The binder covers a patch of the bacterial enzyme cytidine deaminase that is built mostly from loops, with exposed aromatic rings, small polar residues, open stretches of backbone and a greasy segment near the C-terminal end. The enzyme converts cytidine to uridine.

Target sequence: MIERDELLELARKAAASAYAPYSNFHVGAALLFADGSVVTGANVENASYGLSLCAETVAVGKVLSGGGRRDLVSVAVTGGAPGRPGQGATVSPCGRCRQMLNEVAQLGGTDPVVWCDGDDVVETTLSALLPHAFGPANLA
Starting minibinder: GLSREERLVAAAREAFADEPFSDAEWELLLDFAESLAEAEARGDPSSARARLSSGREVTFEELQAYFSAPFLYMVKNFYKRNQ

Co-folded model of the target and the binder:
């Protein structure tokens, strides 16, 4: 089974493929499955920013549209300036991507470990990322 | 006319026309964008913060539950162009 550091490196490598001209912030994600396979993604931005896709969503799209269902074991997410993934602030899945990852996790009946890359790597679980989210009332 | 902050919110609404955020939400995002630009300039982007109307301070990690890191960086790039 691929270990934390190898999965993080796959996520960092995937970030190099990001299309992020509007943020200039490259995000990569790597999803490890019980069969040992890894599916990666990188963010794909759009001039209509609401059409932008997070790296995790790209990876989930590959998994689900490929017709296969697999047991999601762990996830690595990284981000940074181009060429510098994992340097600086810890990058975690956004709320929408937590839901996208949860769709895959529920199909396999797993609660995957999530490694959030940064100067300090944070280890958590998908269930821990899905408490009641910080909502619009908290922003007021 | 409009204060600098009010002009920035108006410009953000135009630049991000498809976002249905309130003025309070835009003020928070722009406050964070200013903090992020300053934190980047000192090489410490993890120190970026925003302040809610309640007075509570929110971290970069906390904001990522609601806004993606690339989106926060898009707003920071907008802020720098329009400050």

On the target, Tyr22, Ser23 and Phe25 form one side of the patch, and Ser48 and Tyr49 lie close by. The loop from Gly88 to Cys94 offers backbone for hydrogen bonding, and Leu139 marks the greasy end. The starting binder meets the first region with its last helix (Ala69, Pro70, Tyr73, Met74, Asn77), the loop with Ser46, Phe60 and Gln64, and Leu139 with Glu25, Leu28, Tyr66 and Phe67. No laboratory measurement stands behind what follows: the structures and the effects on binding are all computed. Each mutant is compared with the running best, which at first is the starting design.

## Mutant 1: Ala69→Met

This mutation leaves predicted binding unchanged, so the starting design remains the running best. Binder residue 69, on the last helix, sits against target Phe25. The longer Met69 keeps that contact and adds Val91, while binder Gln64 gains a side-chain hydrogen bond to Ser92. A larger apolar side chain is evidently tolerated here, but the added contacts bring no predicted benefit.

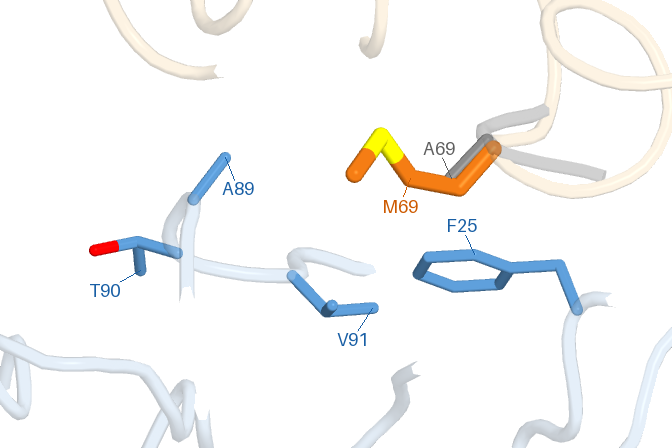
Ala69→Met beside target Phe25, Ala89, Thr90 and Val91, with the old side chain in gray, the new one in orange and the target in blue. Each close-up shows one of several predicted models, with close polar atoms joined by dashes; the description keeps to bonds found in a majority of the models.

## Mutant 2: Glu19→Thr + Ala65→Met

The double mutant scores level with the running best and is not carried forward. Loop residue 19 makes only slight contact, first with target Tyr49 and then, as Thr, with Gly50. On helix 3, residue 65 keeps its backbone-to-backbone hydrogen bond with Gly95, and Met65 also reaches Arg98, His132 and Phe134. Binder Asp18 gains hydrogen bonds to the backbone of Tyr49 and Gly50. The contacts do not explain why so many additions yield no predicted gain.

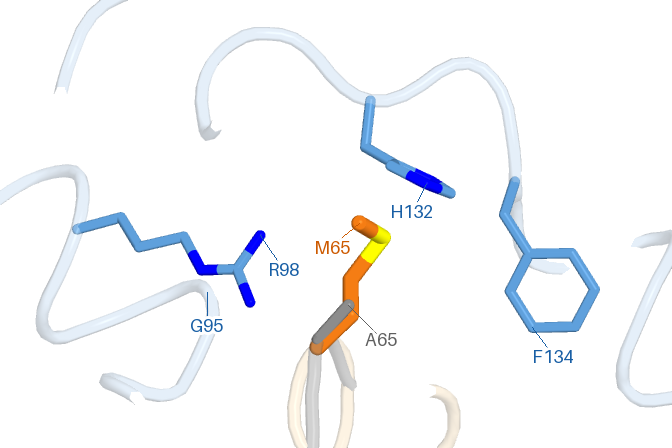
Ala65→Met near target Gly95, Arg98, His132 and Phe134.

## Mutant 3: Glu19→Asp

By the score, this mutant is neither superior nor inferior, and the running best stands. Asp19 keeps the negative charge of Glu19 on a shorter side chain. Its contact with the target remains slight, now shared between Tyr49 and Gly50. With the charge retained and so little contact at stake, a flat result is unsurprising.

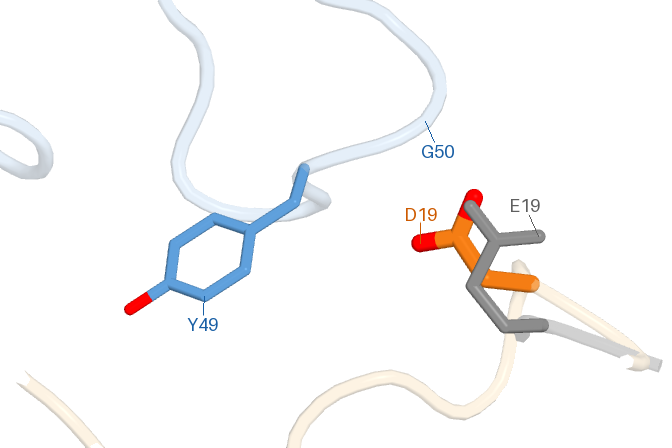
Glu19→Asp near target Tyr49 and Gly50.

## Mutant 4: Ser54→His + Gln64→Thr

The pair scores below the running best and is dropped. Binder residue 54, in a loop, has no lasting contact with the target before or after. Residue 64, on helix 3, changes more: the Gln64 side chain hydrogen-bonds to the backbone of Thr90 and Ser92, whereas Thr64 only grazes Ser92, Pro93, Cys94 and Arg98. The likely reason is that Thr is too short to replace those hydrogen bonds, although His54 is not excluded as a contributor.

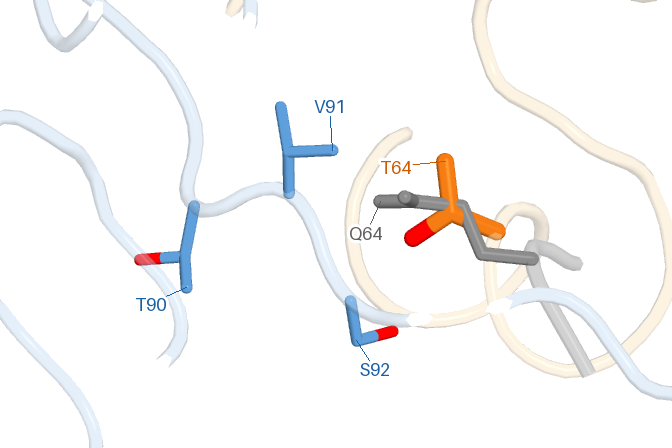
Gln64→Thr facing target Thr90, Val91 and Ser92.

## Mutant 5: Leu28→Phe

Predicted binding is unchanged, and the running best is kept. Leu28, on helix 2, rests against target Leu139, and Phe28 does the same. Both side chains are apolar, which probably explains why the exchange costs nothing in the model.

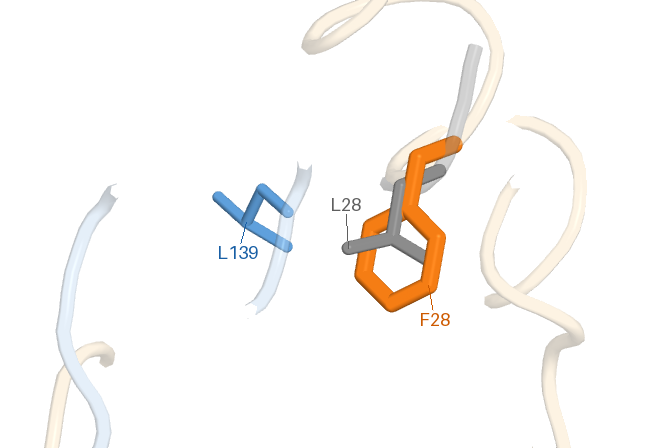
Leu28→Phe against target Leu139.

## Mutant 6: Leu28→Phe + Ser53→Ala

This mutant again matches the running best, which does not change. Here, however, Phe28 is modelled without a lasting contact to Leu139, and loop residue 53 has none either as Ser or as Ala. Since the score holds with or without the Phe28 contact, position 28 appears to contribute little to predicted binding.

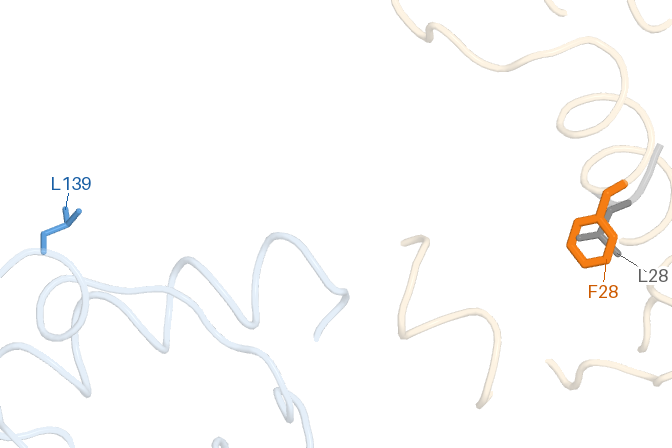
Leu28→Phe near target Leu139, here modelled together with Ser53→Ala.

## Mutant 7: Met74→Phe

The mutation is predicted to destabilize the complex strongly, and it is rejected. Met74, on the last helix, lies among target Tyr22, Ser23, Glu45 and Tyr49. With Phe74 the model no longer places the binder reliably, so there are no new contacts to compare. A plausible cause is that a bulky, stiff ring fits poorly where a slender, flexible side chain had been.

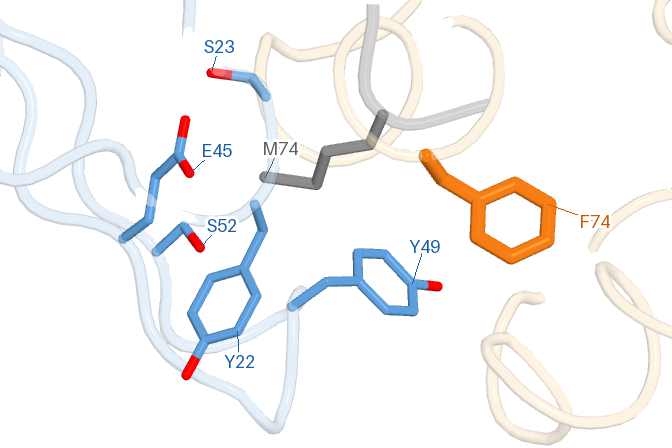
Met74→Phe, laid onto the pose of the earlier design, near target Tyr22, Ser23, Glu45, Tyr49 and Ser52.

## Mutant 8: Glu19→Ala + Pro70→Ala

Superior by the score, this double mutant becomes the running best. Ala19 now sits against target Tyr49, which Glu19 only grazed. On the last helix, Pro70 gives up its firm contact with Phe25 and Val27, and Ala70 makes slight contact with Ser23, Phe25, Asn43 and Glu45. Asp18 gains hydrogen bonds to the backbone of Tyr49, while Phe16 loses its contact with that residue. A small apolar side chain may suit the Tyr49 ring better than a charged one, but the two mutations are not separated.

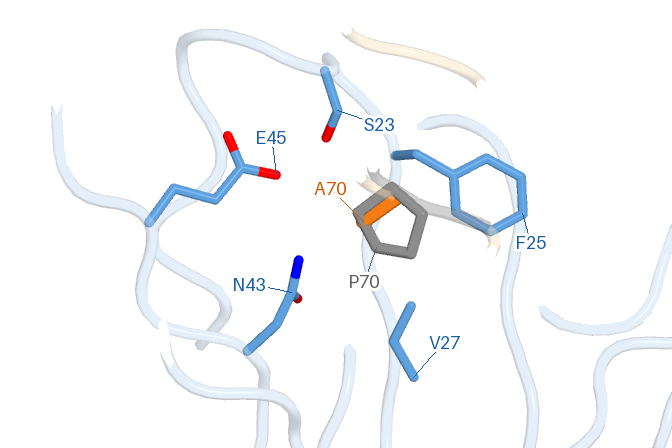
Pro70→Ala near target Ser23, Phe25, Val27, Asn43 and Glu45.

## Mutant 9: Met74→Gln

Predicted binding is improved, and Gln74 joins Ala19 and Ala70 in the running best. Gln74 still rests on target Tyr22 and Ser23 but leaves Glu45. Elsewhere, Pro20 now meets Tyr49, and Leu28 and Leu52 meet Leu139, while Tyr73 lets go of Ser23. Because this mutation stands alone, the gain belongs to it. Gln is about as long and flexible as Met but polar, which may suit surroundings that include Ser23.

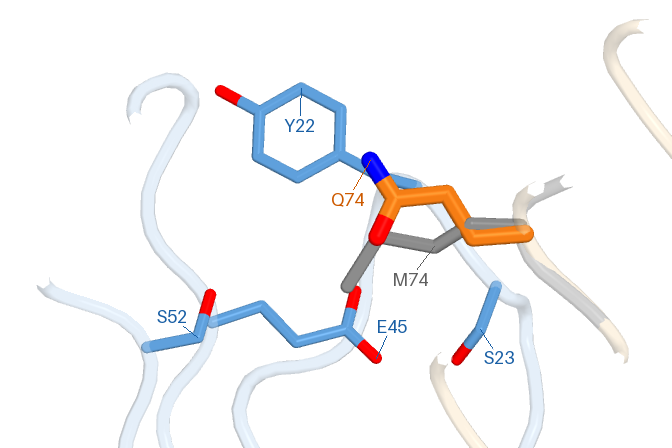
Met74→Gln near target Tyr22, Ser23, Glu45 and Ser52.

## Mutant 10: Ser46→Met + Gln64→Tyr

This pair scores far below the running best and is discarded. Ser46 lies against target Ala89, and the Gln64 side chain hydrogen-bonds to the backbone of Thr90 and Ser92. Neither replacement appears in a reliable pose, so their contacts cannot be read. Both new side chains are much larger than the old or differently shaped, and crowding is a reasonable suspicion, though the model does not show which one does the harm.

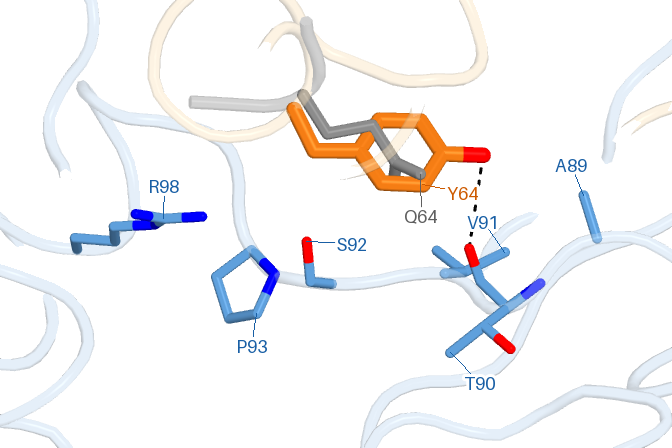
Gln64→Tyr near target Ala89, Thr90, Val91, Ser92, Pro93 and Arg98.

## Mutant 11: Phe71→Tyr

The mutant is inferior by the score, and the running best is retained. Residue 71, on the last helix, rests against target Tyr49 both as Phe and as Tyr, so the listed contact does not account for the loss. The only chemical difference is a hydroxyl group, which may be poorly accommodated in an otherwise apolar contact.

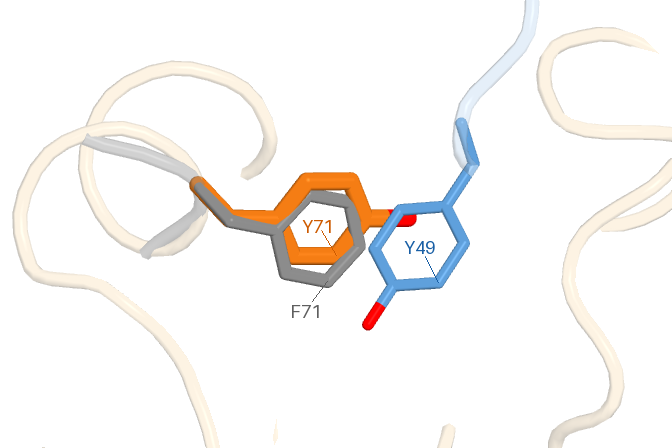
Phe71→Tyr against target Tyr49.

## Mutant 12: Phe60→Met + Ala70→Asn

Together these mutations are predicted to destabilize the complex by a large margin, and they are not kept. On helix 3, Phe60 rests firmly on target Ala89, while Met60 only brushes it. Asn70 keeps slight contact with Ser23, Phe25, Asn43 and Glu45 but loses Val27. The weaker hold on Ala89 may contribute, yet these modest changes hardly explain so large a drop, and the pair leaves the blame unassigned.

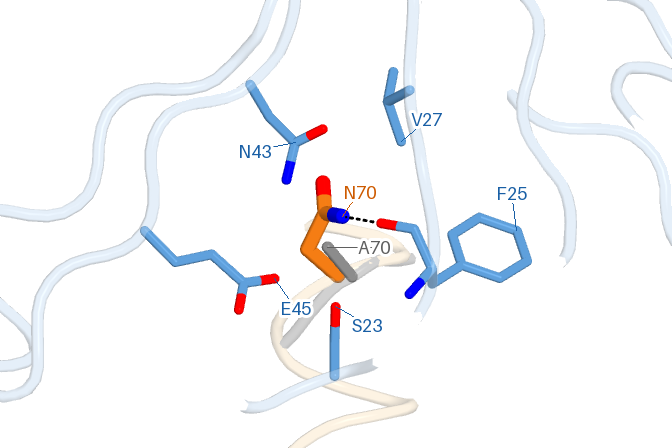
Ala70→Asn near target Ser23, Phe25, Val27, Asn43 and Glu45.

## Mutant 13: Ser53→Ala + Tyr73→Asp

Predicted binding is greatly reduced, so the running best stays in place. Ser53 has only a slight contact with target Ala140, which Ala53 loses. Tyr73, on the last helix, lies against Phe25, and Asp73 still touches it, but the neighbouring Asn77 loses its hydrogen bond to the backbone of Tyr22. A small charged side chain is probably a poorer partner for the Phe25 ring than an aromatic one.

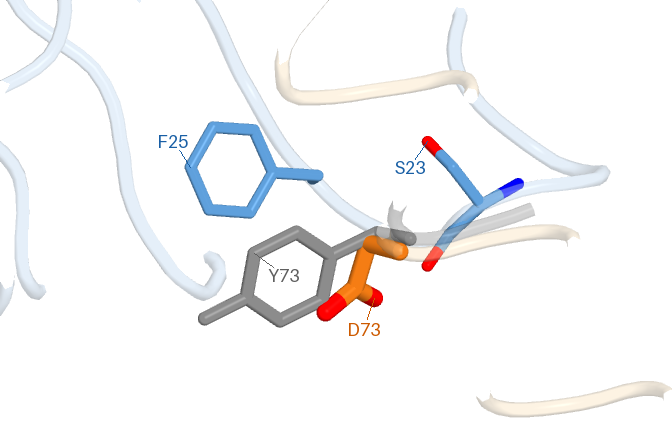
Tyr73→Asp near target Ser23 and Phe25.

## Mutant 14: Ala19→Gln + Ser68→Ile

This double mutant falls far below the running best and goes no further. Ala19 sits against target Tyr49 and Ser68 against Cys94, both from loops. For Gln19 and Ile68 the model gives no dependable placement. Each new side chain is larger than the one it replaces, so lack of room is a possible cause, at either position or both.

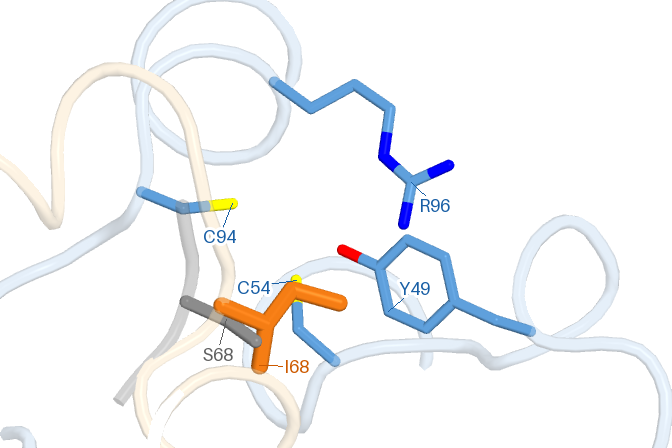
Ser68→Ile near target Tyr49, Cys54, Cys94 and Arg96.

## Mutant 15: Glu25→Tyr + Ser53→Val

The pair scores below the running best, which is therefore unchanged. Glu25, on helix 2, lies against target Leu139, but Tyr25 finds no lasting contact. Val53 loses the slight touch on Ala140, and Leu28 and Leu52 also come away from Leu139. The general loosening around Leu139 is the likeliest reason for the decline, whichever mutation sets it off.

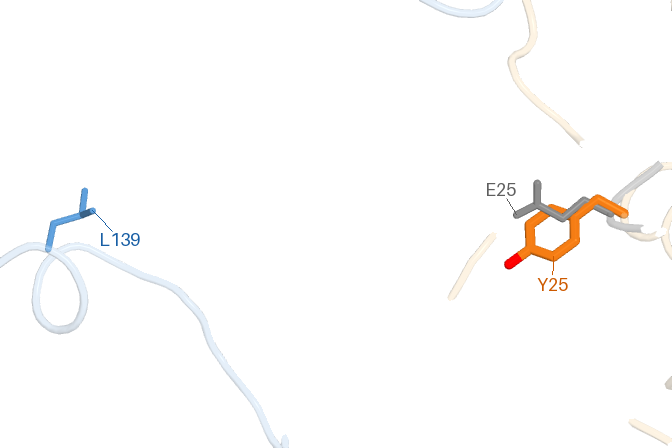
Glu25→Tyr near target Leu139.

## Mutant 16: Arg56→Glu + Lys80→Glu

The double mutant scores above the running best and replaces it. Neither residue 56, on a strand, nor residue 80, on the last helix, touches the target before or after. The one contact gained is binder Pro45 against Gly88. Two positive charges become negative, which could act at longer range or within the binder itself, but the contacts do not settle the matter or divide the credit.

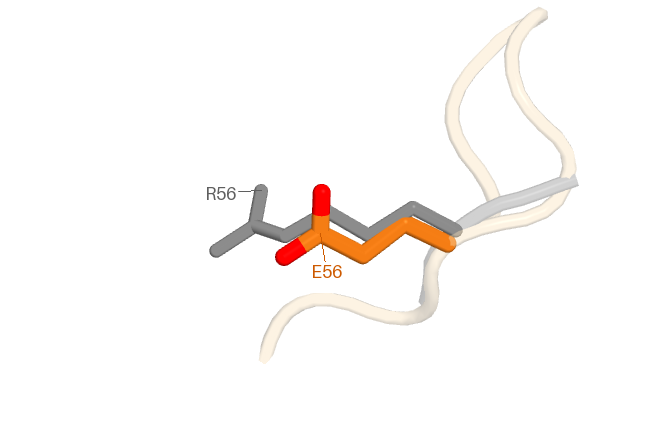
Arg56→Glu, with no target residue close enough to be drawn.

## Mutant 17: Ala69→Gly + Phe71→Arg

By the score this mutant is far inferior, and the running best holds. Ala69 rests on target Phe25 and Val91, whereas Gly69 keeps only a faint contact with Phe25. Arg71 stays against Tyr49 and even gains a hydrogen bond to it, but it also brings a positive charge close to target Arg96. Repulsion between those like charges may outweigh the new bond, with the loss at residue 69 as a possible second cause.

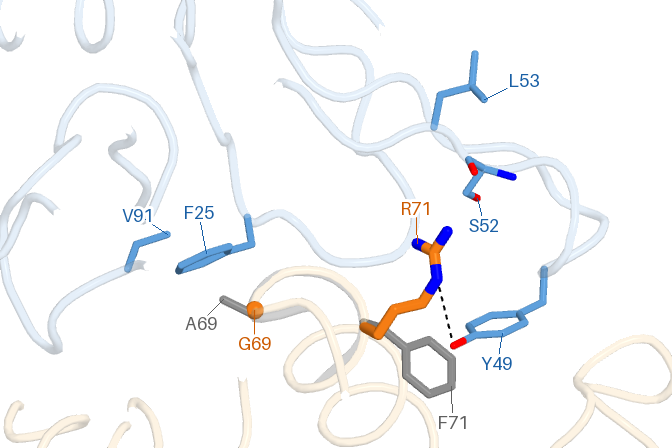
Phe71→Arg and Ala69→Gly near target Phe25, Tyr49, Ser52, Leu53 and Val91.

## Mutant 18: Pro45→Thr + Leu52→Ser

Predicted binding does not change, and neither does the running best. Pro45, in a loop, rests on target Gly88; Thr45 instead hydrogen-bonds through its side chain to the backbone of Ala89. Leu52 has a slight contact with Asn138 that Ser52 lacks. One contact may simply compensate for another, which would fit the level score.

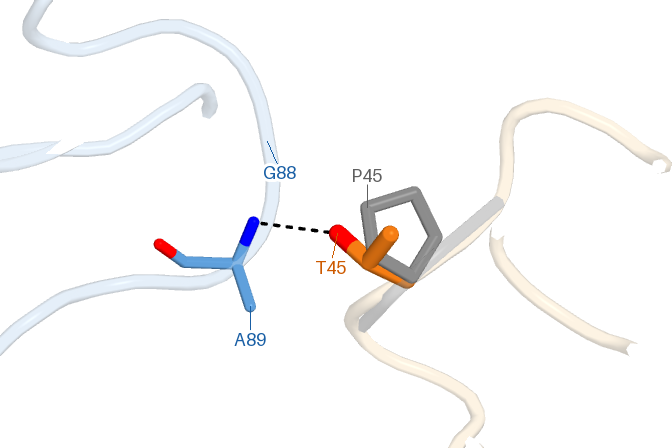
Pro45→Thr near target Gly88 and Ala89.

## Mutant 19: Phe67→Pro + Gln74→Met

This last pair is predicted to destabilize the complex severely, and it is set aside. Phe67, in a loop, only grazes target Cys94, while Gln74 rests on Tyr22 and Ser23. Neither new side chain is placed reliably. Met74 was modelled without difficulty in earlier designs, so the backbone stiffness of Pro67 is the stronger suspect, but Pro67 was never tried alone.

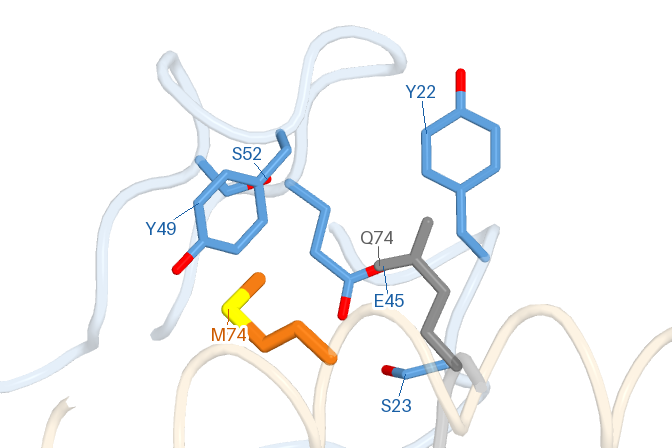
Gln74→Met, laid onto the pose of the earlier design, near target Tyr22, Ser23, Glu45, Tyr49 and Ser52.

## What this target asks of a binder

The overall best is mutant 16, which carries Glu19→Ala, Pro70→Ala, Met74→Gln, Arg56→Glu and Lys80→Glu. It scores far above the starting design, and its interface is modelled with confidence.

Final design: GLSREERLVAAAREAFADAPFSDAEWELLLDFAESLAEAEARGDPSSARARLSSGEEVTFEELQAYFSAAFLYQVKNFYERNQ

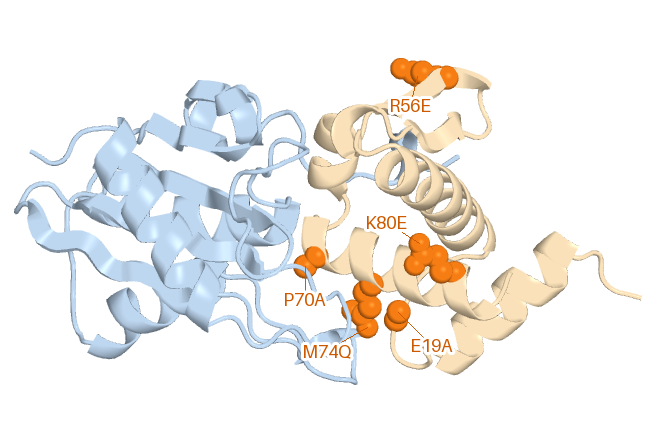
The whole final complex, with the target in pale blue, the binder in pale orange and the side chains that differ from the start as orange spheres.

The predictions favor a last helix that presents apolar and aromatic side chains to the target's rings. Position 71 wants Phe against Tyr49: Tyr alone is worse, and Arg fails in company with Gly69. Position 73 appears to want Tyr against Phe25, and an acidic residue is best avoided. Position 69 accepts Ala or Met. Position 74 has the clearest preference, for a slender, flexible, polar Gln over Met, with Phe to be avoided.

At the Gly88–Cys94 loop, Gln64 is worth keeping for its hydrogen bonds to backbone; Thr and Tyr both fare worse there, though always beside a second mutation. Phe60 against Ala89 and a small Ser68 against Cys94 also look worth preserving, with the same reservation. Near Tyr49, a small apolar Ala19 is favored over larger or charged side chains, again from paired mutations. Asp18 and Asn77 supply hydrogen bonds in the final model but were never varied.

Around Leu139, Glu25 seems better than Tyr, while position 28 accepts Leu or Phe. Away from the contacts, negative charge at positions 56 and 80 is favored as a pair, for reasons the model leaves open.